# Substitutions in a minibinder directed at ATP synthase subunit F

The target was subunit F of an ATP synthase from Erysipelothrix. Its binding site was a largely hydrophobic surface formed by strands and flanking helices, with polar and charged residues along the edges.

Target sequence: MKMYLISDNIDTQMGLRLAGIEGVVVHEKEELKEELDKAIHNQEIGIVLLTTKIFDLDREYIQDLKLNVPSPLIVEISDRHKSHEVQSMIDETISKIIGEVV

The starting design was a minibinder of 77 residues arranged in three helices.

Starting sequence: SFLYDVNVHLQVAEAIGKSGAFNKKEKLETIIVVLSSFIRYLKNMQKYGTGDEKKQAKKSAKIVKKYRKEAEKLAAQ

The two are predicted to dock like this:
């Protein structure tokens, strides 16, 4: 299973490329629909990451896809400002998620 | 930025944990994939980041590796 990024900006694409996450930068609704359709029909892609600006290109369409397709999981990613304590943020968030799963 | 990219990985992990599309084992296996991507990111930041980013990436990688091992153990049960 792979993750795939559809981004409005190159900085997000470059940052996530360091994580080994492939992606594309698009700017228009038609490009977004093409990339989402390709991702939905690629069985190797289990998670699609959309920046907030990409999600905003057609929120109704994307929300409908989230409700109606079982795969991939569509995740909106946004800029969040949090505490200075990066290690605490990681520790608290991941421990909570694992605790909730089990 | 470093903080942004860290937060992206945390947002993805949160979305997996909250998803109704995955059973427990699937959630754990998918979280392992995200934590592996996160570790890859942190290893690259240890190489290519600024001095503070390198330091923060090194400390962060230890924590994320700990949780990946924990998730792997739980998924194997």
């Amino acid at each position: 299973m792979k993750m795939y990024l559809i981004s409005d900006n190159i900085d997000t694409q470059m940052g996530l490329r360091l994580a080994g996450i492939e992606g594309v930068v698009v700017h228009e609704k038609e490009e977004l629909k093409e990339e989402l359709d390709k991702a939905i029909h690629n069985q190797e892609i289990g998670i699609v990451l959309l920046t907030t600006k990409i999600f905003d290109l057609d929120r109704e369409y994307i929300q409908d896809l989230k409700l109606n397709v079982p795969s991939p999981l569509i995740v909106e990613i946004s800029d969040r400002h949090k505490s200075h304590e990066v290690q605490s943020m990681i520790d608290e968030t991941i421990s909570k998620i694992i605790g909730e799963v089990v | 930025s470093f903080l942004y990219d860290v937060n992206v990985h945390l947002q993805v992990a949160e979305a997996i944990g909250k998803s109704g599309a995955f059973n427990k084992k699937e959630k754990l296996e998918t979280i392992i994939v995200v934590l592996s991507s996160f570790i890859r990111y942190l290893k690259n930041m240890q190489k290519y980041g600024t001095g503070d980013e390198k330091k923060q990436a090194k400390k962060s990688a230890k924590i994320v590796k700990k949780y990946r091992k924990e998730a792997e153990k739980l998924a194997a049960q």

All structures and outcomes here are computational predictions, not measurements, and experiments would be needed to confirm them. Each variant carried one substitution in the binder and was compared with its parent, the best design up to that point.

## Helix 3 and the target helix bearing Q87 and D91

Q56→D was expected to leave affinity about the same. In the parent, this helix 3 glutamine formed hydrogen bonds to target Q87 through both its backbone and its side chain. Aspartate preserved that arrangement, suggesting that a shorter, charged hydrogen-bond acceptor could do the same job. The starting design remained the parent.

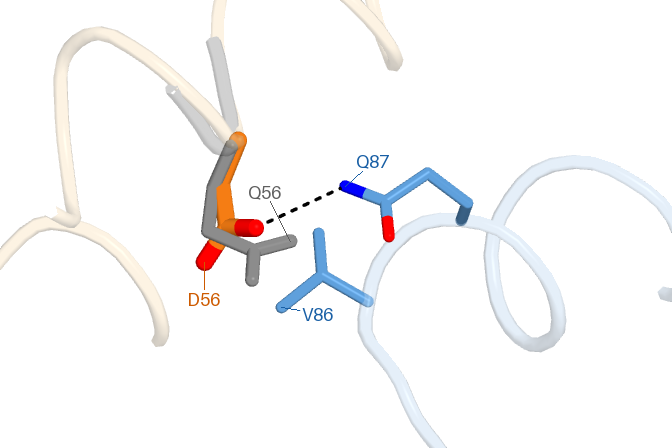
Q56→D beside target V86 and Q87, with the old side chain in gray, the new one in orange and target residues in blue. Each close-up shows one of several predicted models, with close polar atoms joined by dashes; the text counts only contacts that most of the models share.

The calculation showed no real preference for K59→R, nearby on the same helix. Lysine and arginine both lay against target Q87, and the larger guanidinium group formed no new hydrogen bond. Elsewhere, binder K24 gained a contact with target V101, but the substitution was not retained.

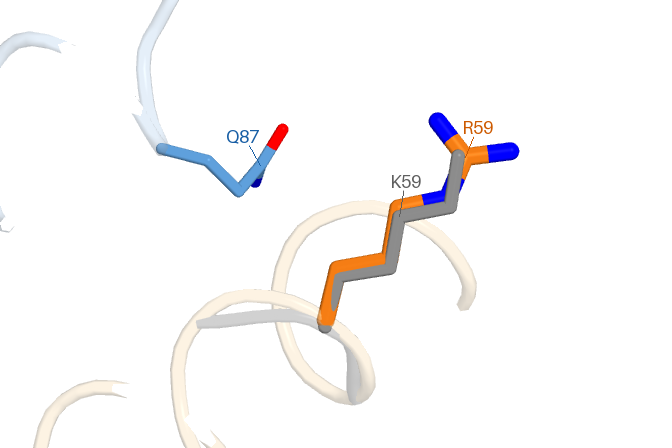
K59→R shown with target Q87.

Q56→Y was disfavored by the calculation and was discarded. The backbone hydrogen bond to target Q87 survived, but the side-chain bond was lost. Since glutamine and aspartate both made that bond, the likely explanation was that the bulky ring could not place its hydroxyl where these smaller residues placed their polar groups.

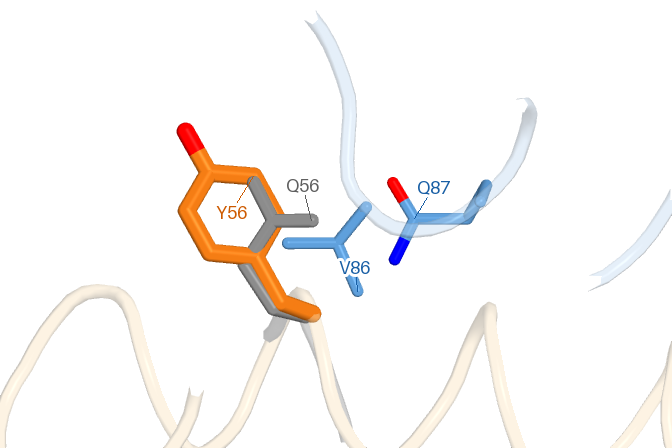
Q56→Y shown with target V86 and Q87.

Y67→L had little effect on predicted affinity. The tyrosine, farther along helix 3, had hydrogen-bonded to the backbone and side chain of target D91 and rested against D91, I94, S95 and I98. Leucine kept only the I94 contact. The salt bridge from binder K66 to target D91 and the hydrogen bond from binder Y4 to target T12 also disappeared, while binder K24 reached target V101. The contacts did not explain why such losses cost so little. The parent was kept.

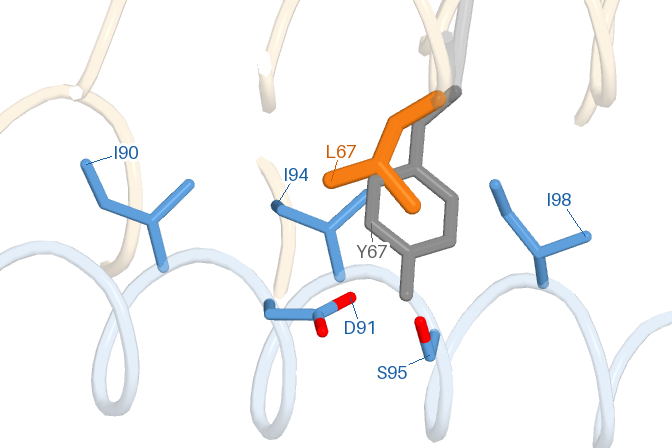
Y67→L shown with target I90, D91, I94, S95 and I98.

## Helices 1 and 2 across the strands and adjoining surfaces

With T30→L, in helix 2, affinity was expected to stay near that of the parent. Threonine touched target M1, and the longer, nonpolar leucine also reached target I47. Binder K24 again met target V101, while binder Y4 lost its hydrogen bond to target T12. The added hydrophobic contact brought no net benefit, and the variant was set aside.

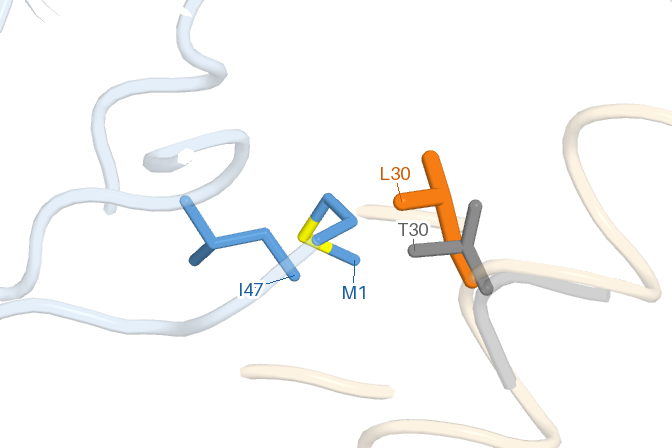
T30→L shown with target M1 and I47.

N7→G, in helix 1, was neither favored nor disfavored. Asparagine had hydrogen-bonded to the backbone of target R80 and contacted R80 and M89, whereas glycine only grazed target H81. Binder L3 and Y4 gained contacts with target M89 and S78, respectively, while binder F22 and L35 lost theirs with target L73 and I94. The neighbors in helix 1 may have compensated for the missing side chain. The parent did not change.

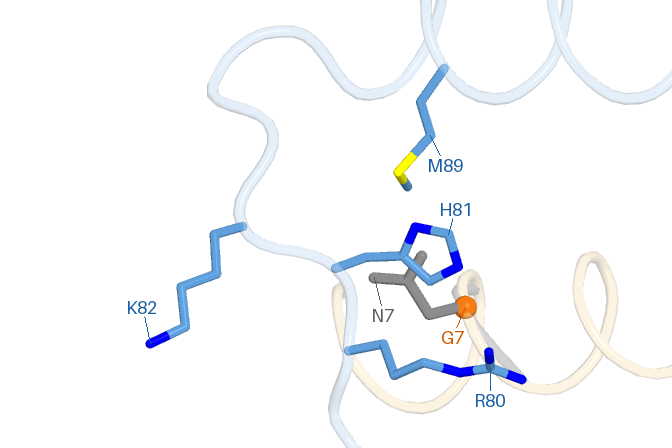
N7→G shown with target R80, H81, K82 and M89.

D5→F was expected to enhance affinity. In the parent, this helix 1 aspartate touched only target G15, whereas phenylalanine spread across T12, G15 and L16. Because glycine has no side chain, it leaves room on a helix surface for a large group from a partner. The gain probably came from covering this patch with a nonpolar residue in place of a carboxylate, which is costly to remove from water. Although binder F2 and F22 lost contact with target V86 and L73, the variant became the new parent.

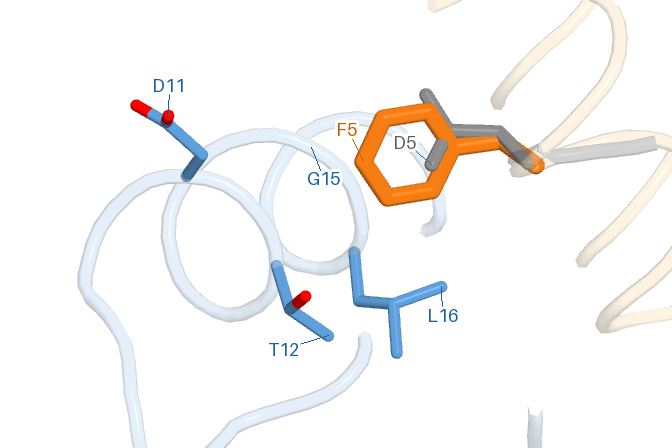
D5→F shown with target D11, T12, G15 and L16.

For I31→S, the calculation indicated essentially no change. This helix 2 isoleucine had only brushed target I97 and V101, and serine remained marginally in touch with I97, so little direct contact was at stake. Elsewhere, binder F2, F22 and T30 picked up target V86, L73 and I47, while binder V6, E14 and I63 lost target I90, I97 and D91. Isoleucine was retained.

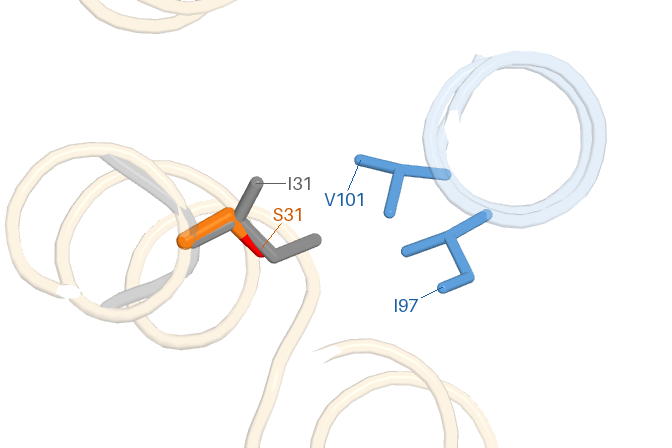
I31→S shown with target I97 and V101.

A15→M was expected to reduce affinity. The helix 1 alanine sat against V75 in a target strand, and methionine found no additional partner despite its length. A hydrogen bond present in this parent, from binder S37 to the backbone of target A19, was also lost. A plausible reading was that alanine already filled the available space and that methionine disturbed the seating of the binder. The substitution was dropped.

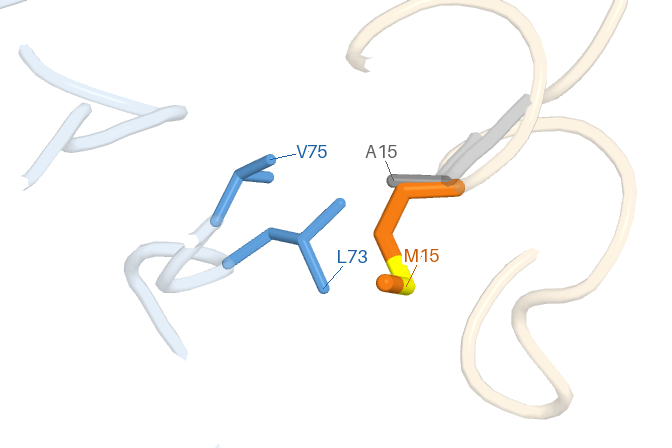
A15→M shown with target L73 and V75.

The calculation favored V8→A, on the same face of helix 1. Valine had contacted target L16 and I77, and alanine kept only I77. At the same time, binder Y4 gained contact with target I77 while losing its hydrogen bond to target T12, and binder Q11 added a hydrogen bond to the side chain of target S78. Removing the branched side chain may have let helix 1 settle more closely against the target, and alanine also suits helical geometry better than valine. This variant, carrying both F5 and A8, became the parent.

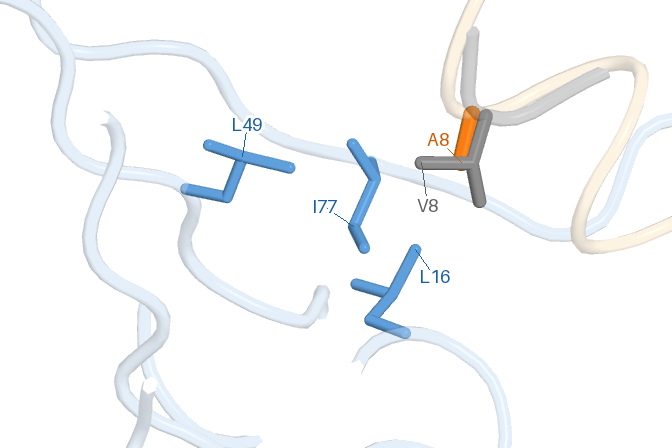
V8→A shown with target L16, L49 and I77.

## The loop after target A19 and the region around I97

R40→Q left predicted affinity largely unaltered. The helix 2 arginine lay along target A19 and G20, and the shorter glutamine retained only A19. Arginine had formed no salt bridge with the target, which may explain why its charge was dispensable. The variant was not carried forward.

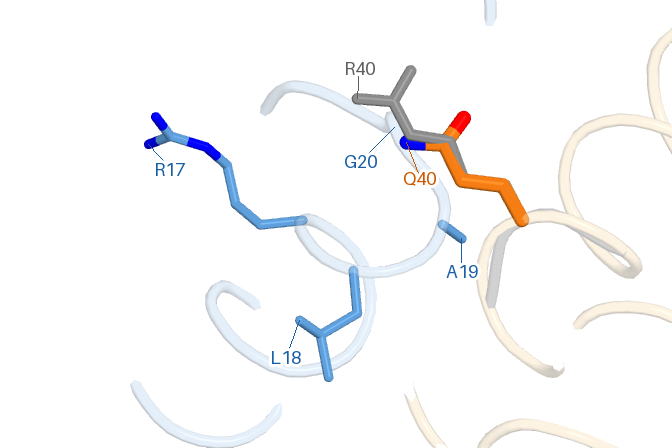
R40→Q shown with target R17, L18, A19 and G20.

No appreciable change in affinity was expected from S37→Y, one helical turn away. In the current parent, serine made only glancing contact with target M3, A19 and I21. Tyrosine hydrogen-bonded to the backbone of target M3 and lay against M3, G20 and I21. Binder V12 also gained contact with target M3, but binder V34 lost it and binder Y4 lost target T12. These exchanges may have offset the added contacts of the ring, and serine stayed.

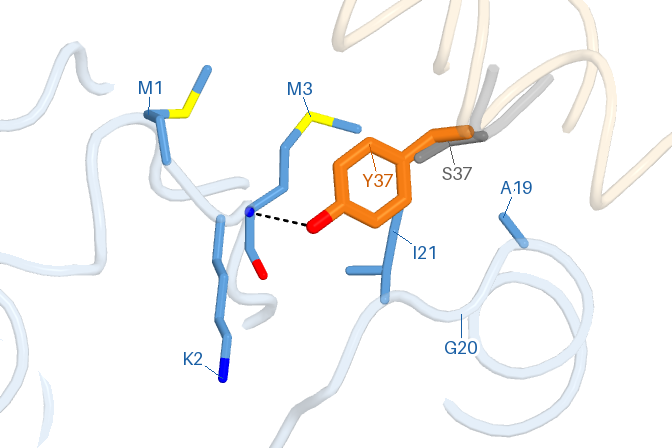
S37→Y shown with target M1, K2, M3, A19, G20 and I21.

G17→A, in helix 1, was about neutral in the calculation. Glycine was at the fringe of target I97, and alanine came near I97, E100 and V101 without engaging any of them closely. Binder A13 gained contact with target I97 as binder L35 lost target I94. The methyl group appeared to fit while adding little, so the parent was unchanged.

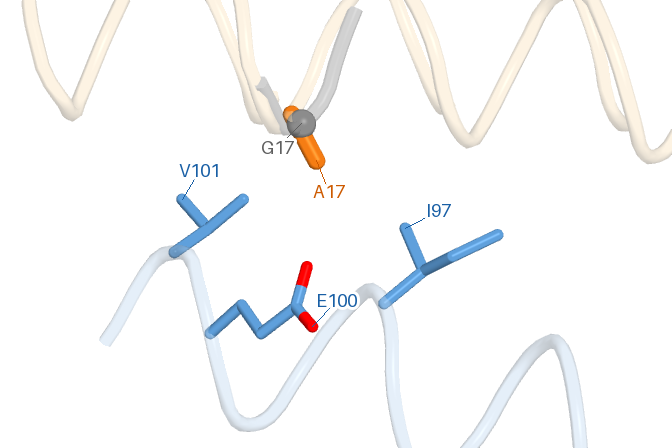
G17→A shown with target I97, E100 and V101.

Y67→H was expected to bind about as well as the parent. Histidine kept the hydrogen bond to the side chain of target D91 and the contacts with I94 and S95, but gave up the backbone hydrogen bond and the close packing with D91 and I98. Binder V6 also lost target V86. Tyrosine, leucine and histidine all touched target I94, and their similar outcomes suggested that the wider network of tyrosine was not essential. Y67 was left in place.

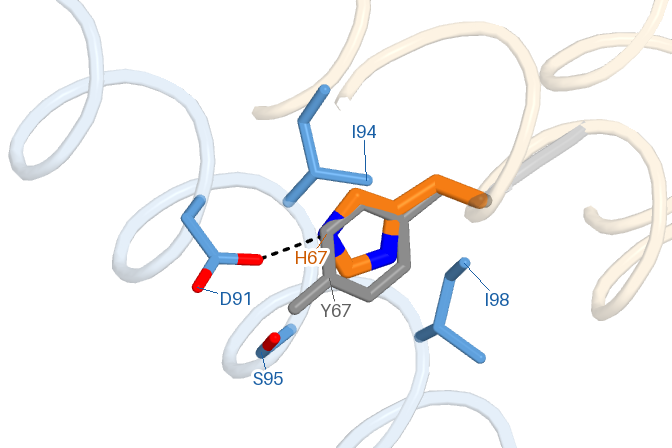
Y67→H shown with target D91, I94, S95 and I98.

## Helix 1 at target I47 and the G15 patch

Shortening a helix 1 side chain by I16→V made little difference to predicted affinity. Isoleucine rested on target I47, whereas valine only skimmed I47 and L73. That contact was therefore probably a minor contributor. The substitution was not adopted.

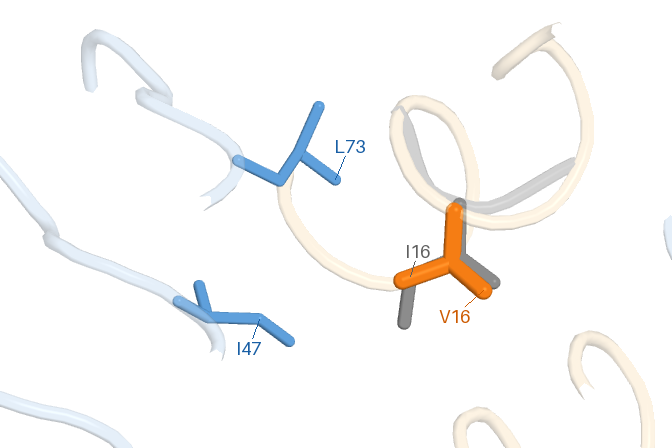
I16→V shown with target I47 and L73.

The calculation placed F5→I roughly level with the parent. Isoleucine covered target G15 and L16 but did not reach T12 as phenylalanine had, and binder V6 lost contact with target V86. Together with the aspartate comparison, this suggested that nonpolar coverage of G15 and L16 mattered more than an aromatic ring. Phenylalanine was retained.

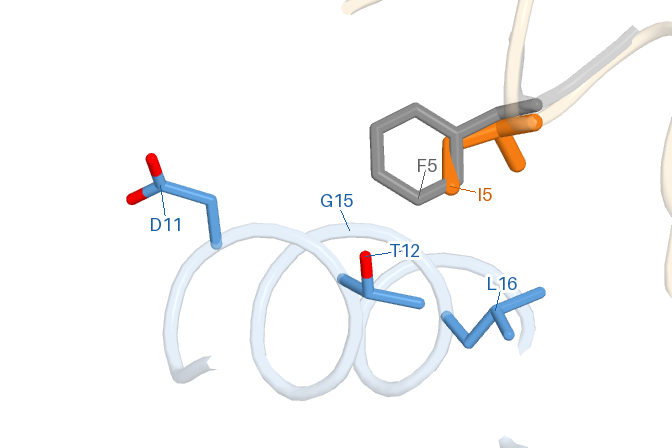
F5→I shown with target D11, T12, G15 and L16.

## The resulting design

The best design overall combined D5→F and V8→A. It was favored over the starting design by a large margin, and its interface was predicted with confidence.

Final sequence: SFLYFVNAHLQVAEAIGKSGAFNKKEKLETIIVVLSSFIRYLKNMQKYGTGDEKKQAKKSAKIVKKYRKEAEKLAAQ

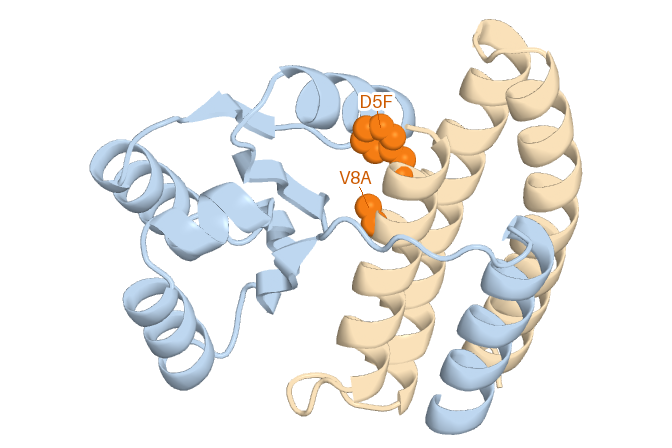
The final complex, with the target in pale blue, the binder in pale orange and the substituted side chains F5 and A8 as orange spheres.

## What the predictions favored at this site

Both gains arose in helix 1. The predictions favored a sizeable hydrophobic residue at binder position 5, either phenylalanine or isoleucine, over target G15 and L16. They favored small side chains facing the target strand, with alanine preferred to valine at position 8 against target I77 and to methionine at position 15 against target V75. At position 56, they favored a polar group able to hydrogen-bond to target Q87, as glutamine and aspartate did.

Other parts of the modelled interface were never varied, so their individual importance remained unknown. Binder V6, L10, L35 and F38 covered the hydrophobic face of the target helix bearing I90 and I94, and binder V12 met target I47 and L49. Binder Q11 hydrogen-bonded to target S78, and binder E14 formed a salt bridge with target R80.

Binder positions 7, 16, 17, 30, 31, 37, 40, 59 and 67 tolerated the replacements tried, and extra contacts there did not improve predicted affinity. The predictions argued for avoiding aspartate on the G15 patch, added bulk at positions 8 and 15, and a large ring at position 56 that gave up the side-chain hydrogen bond to target Q87.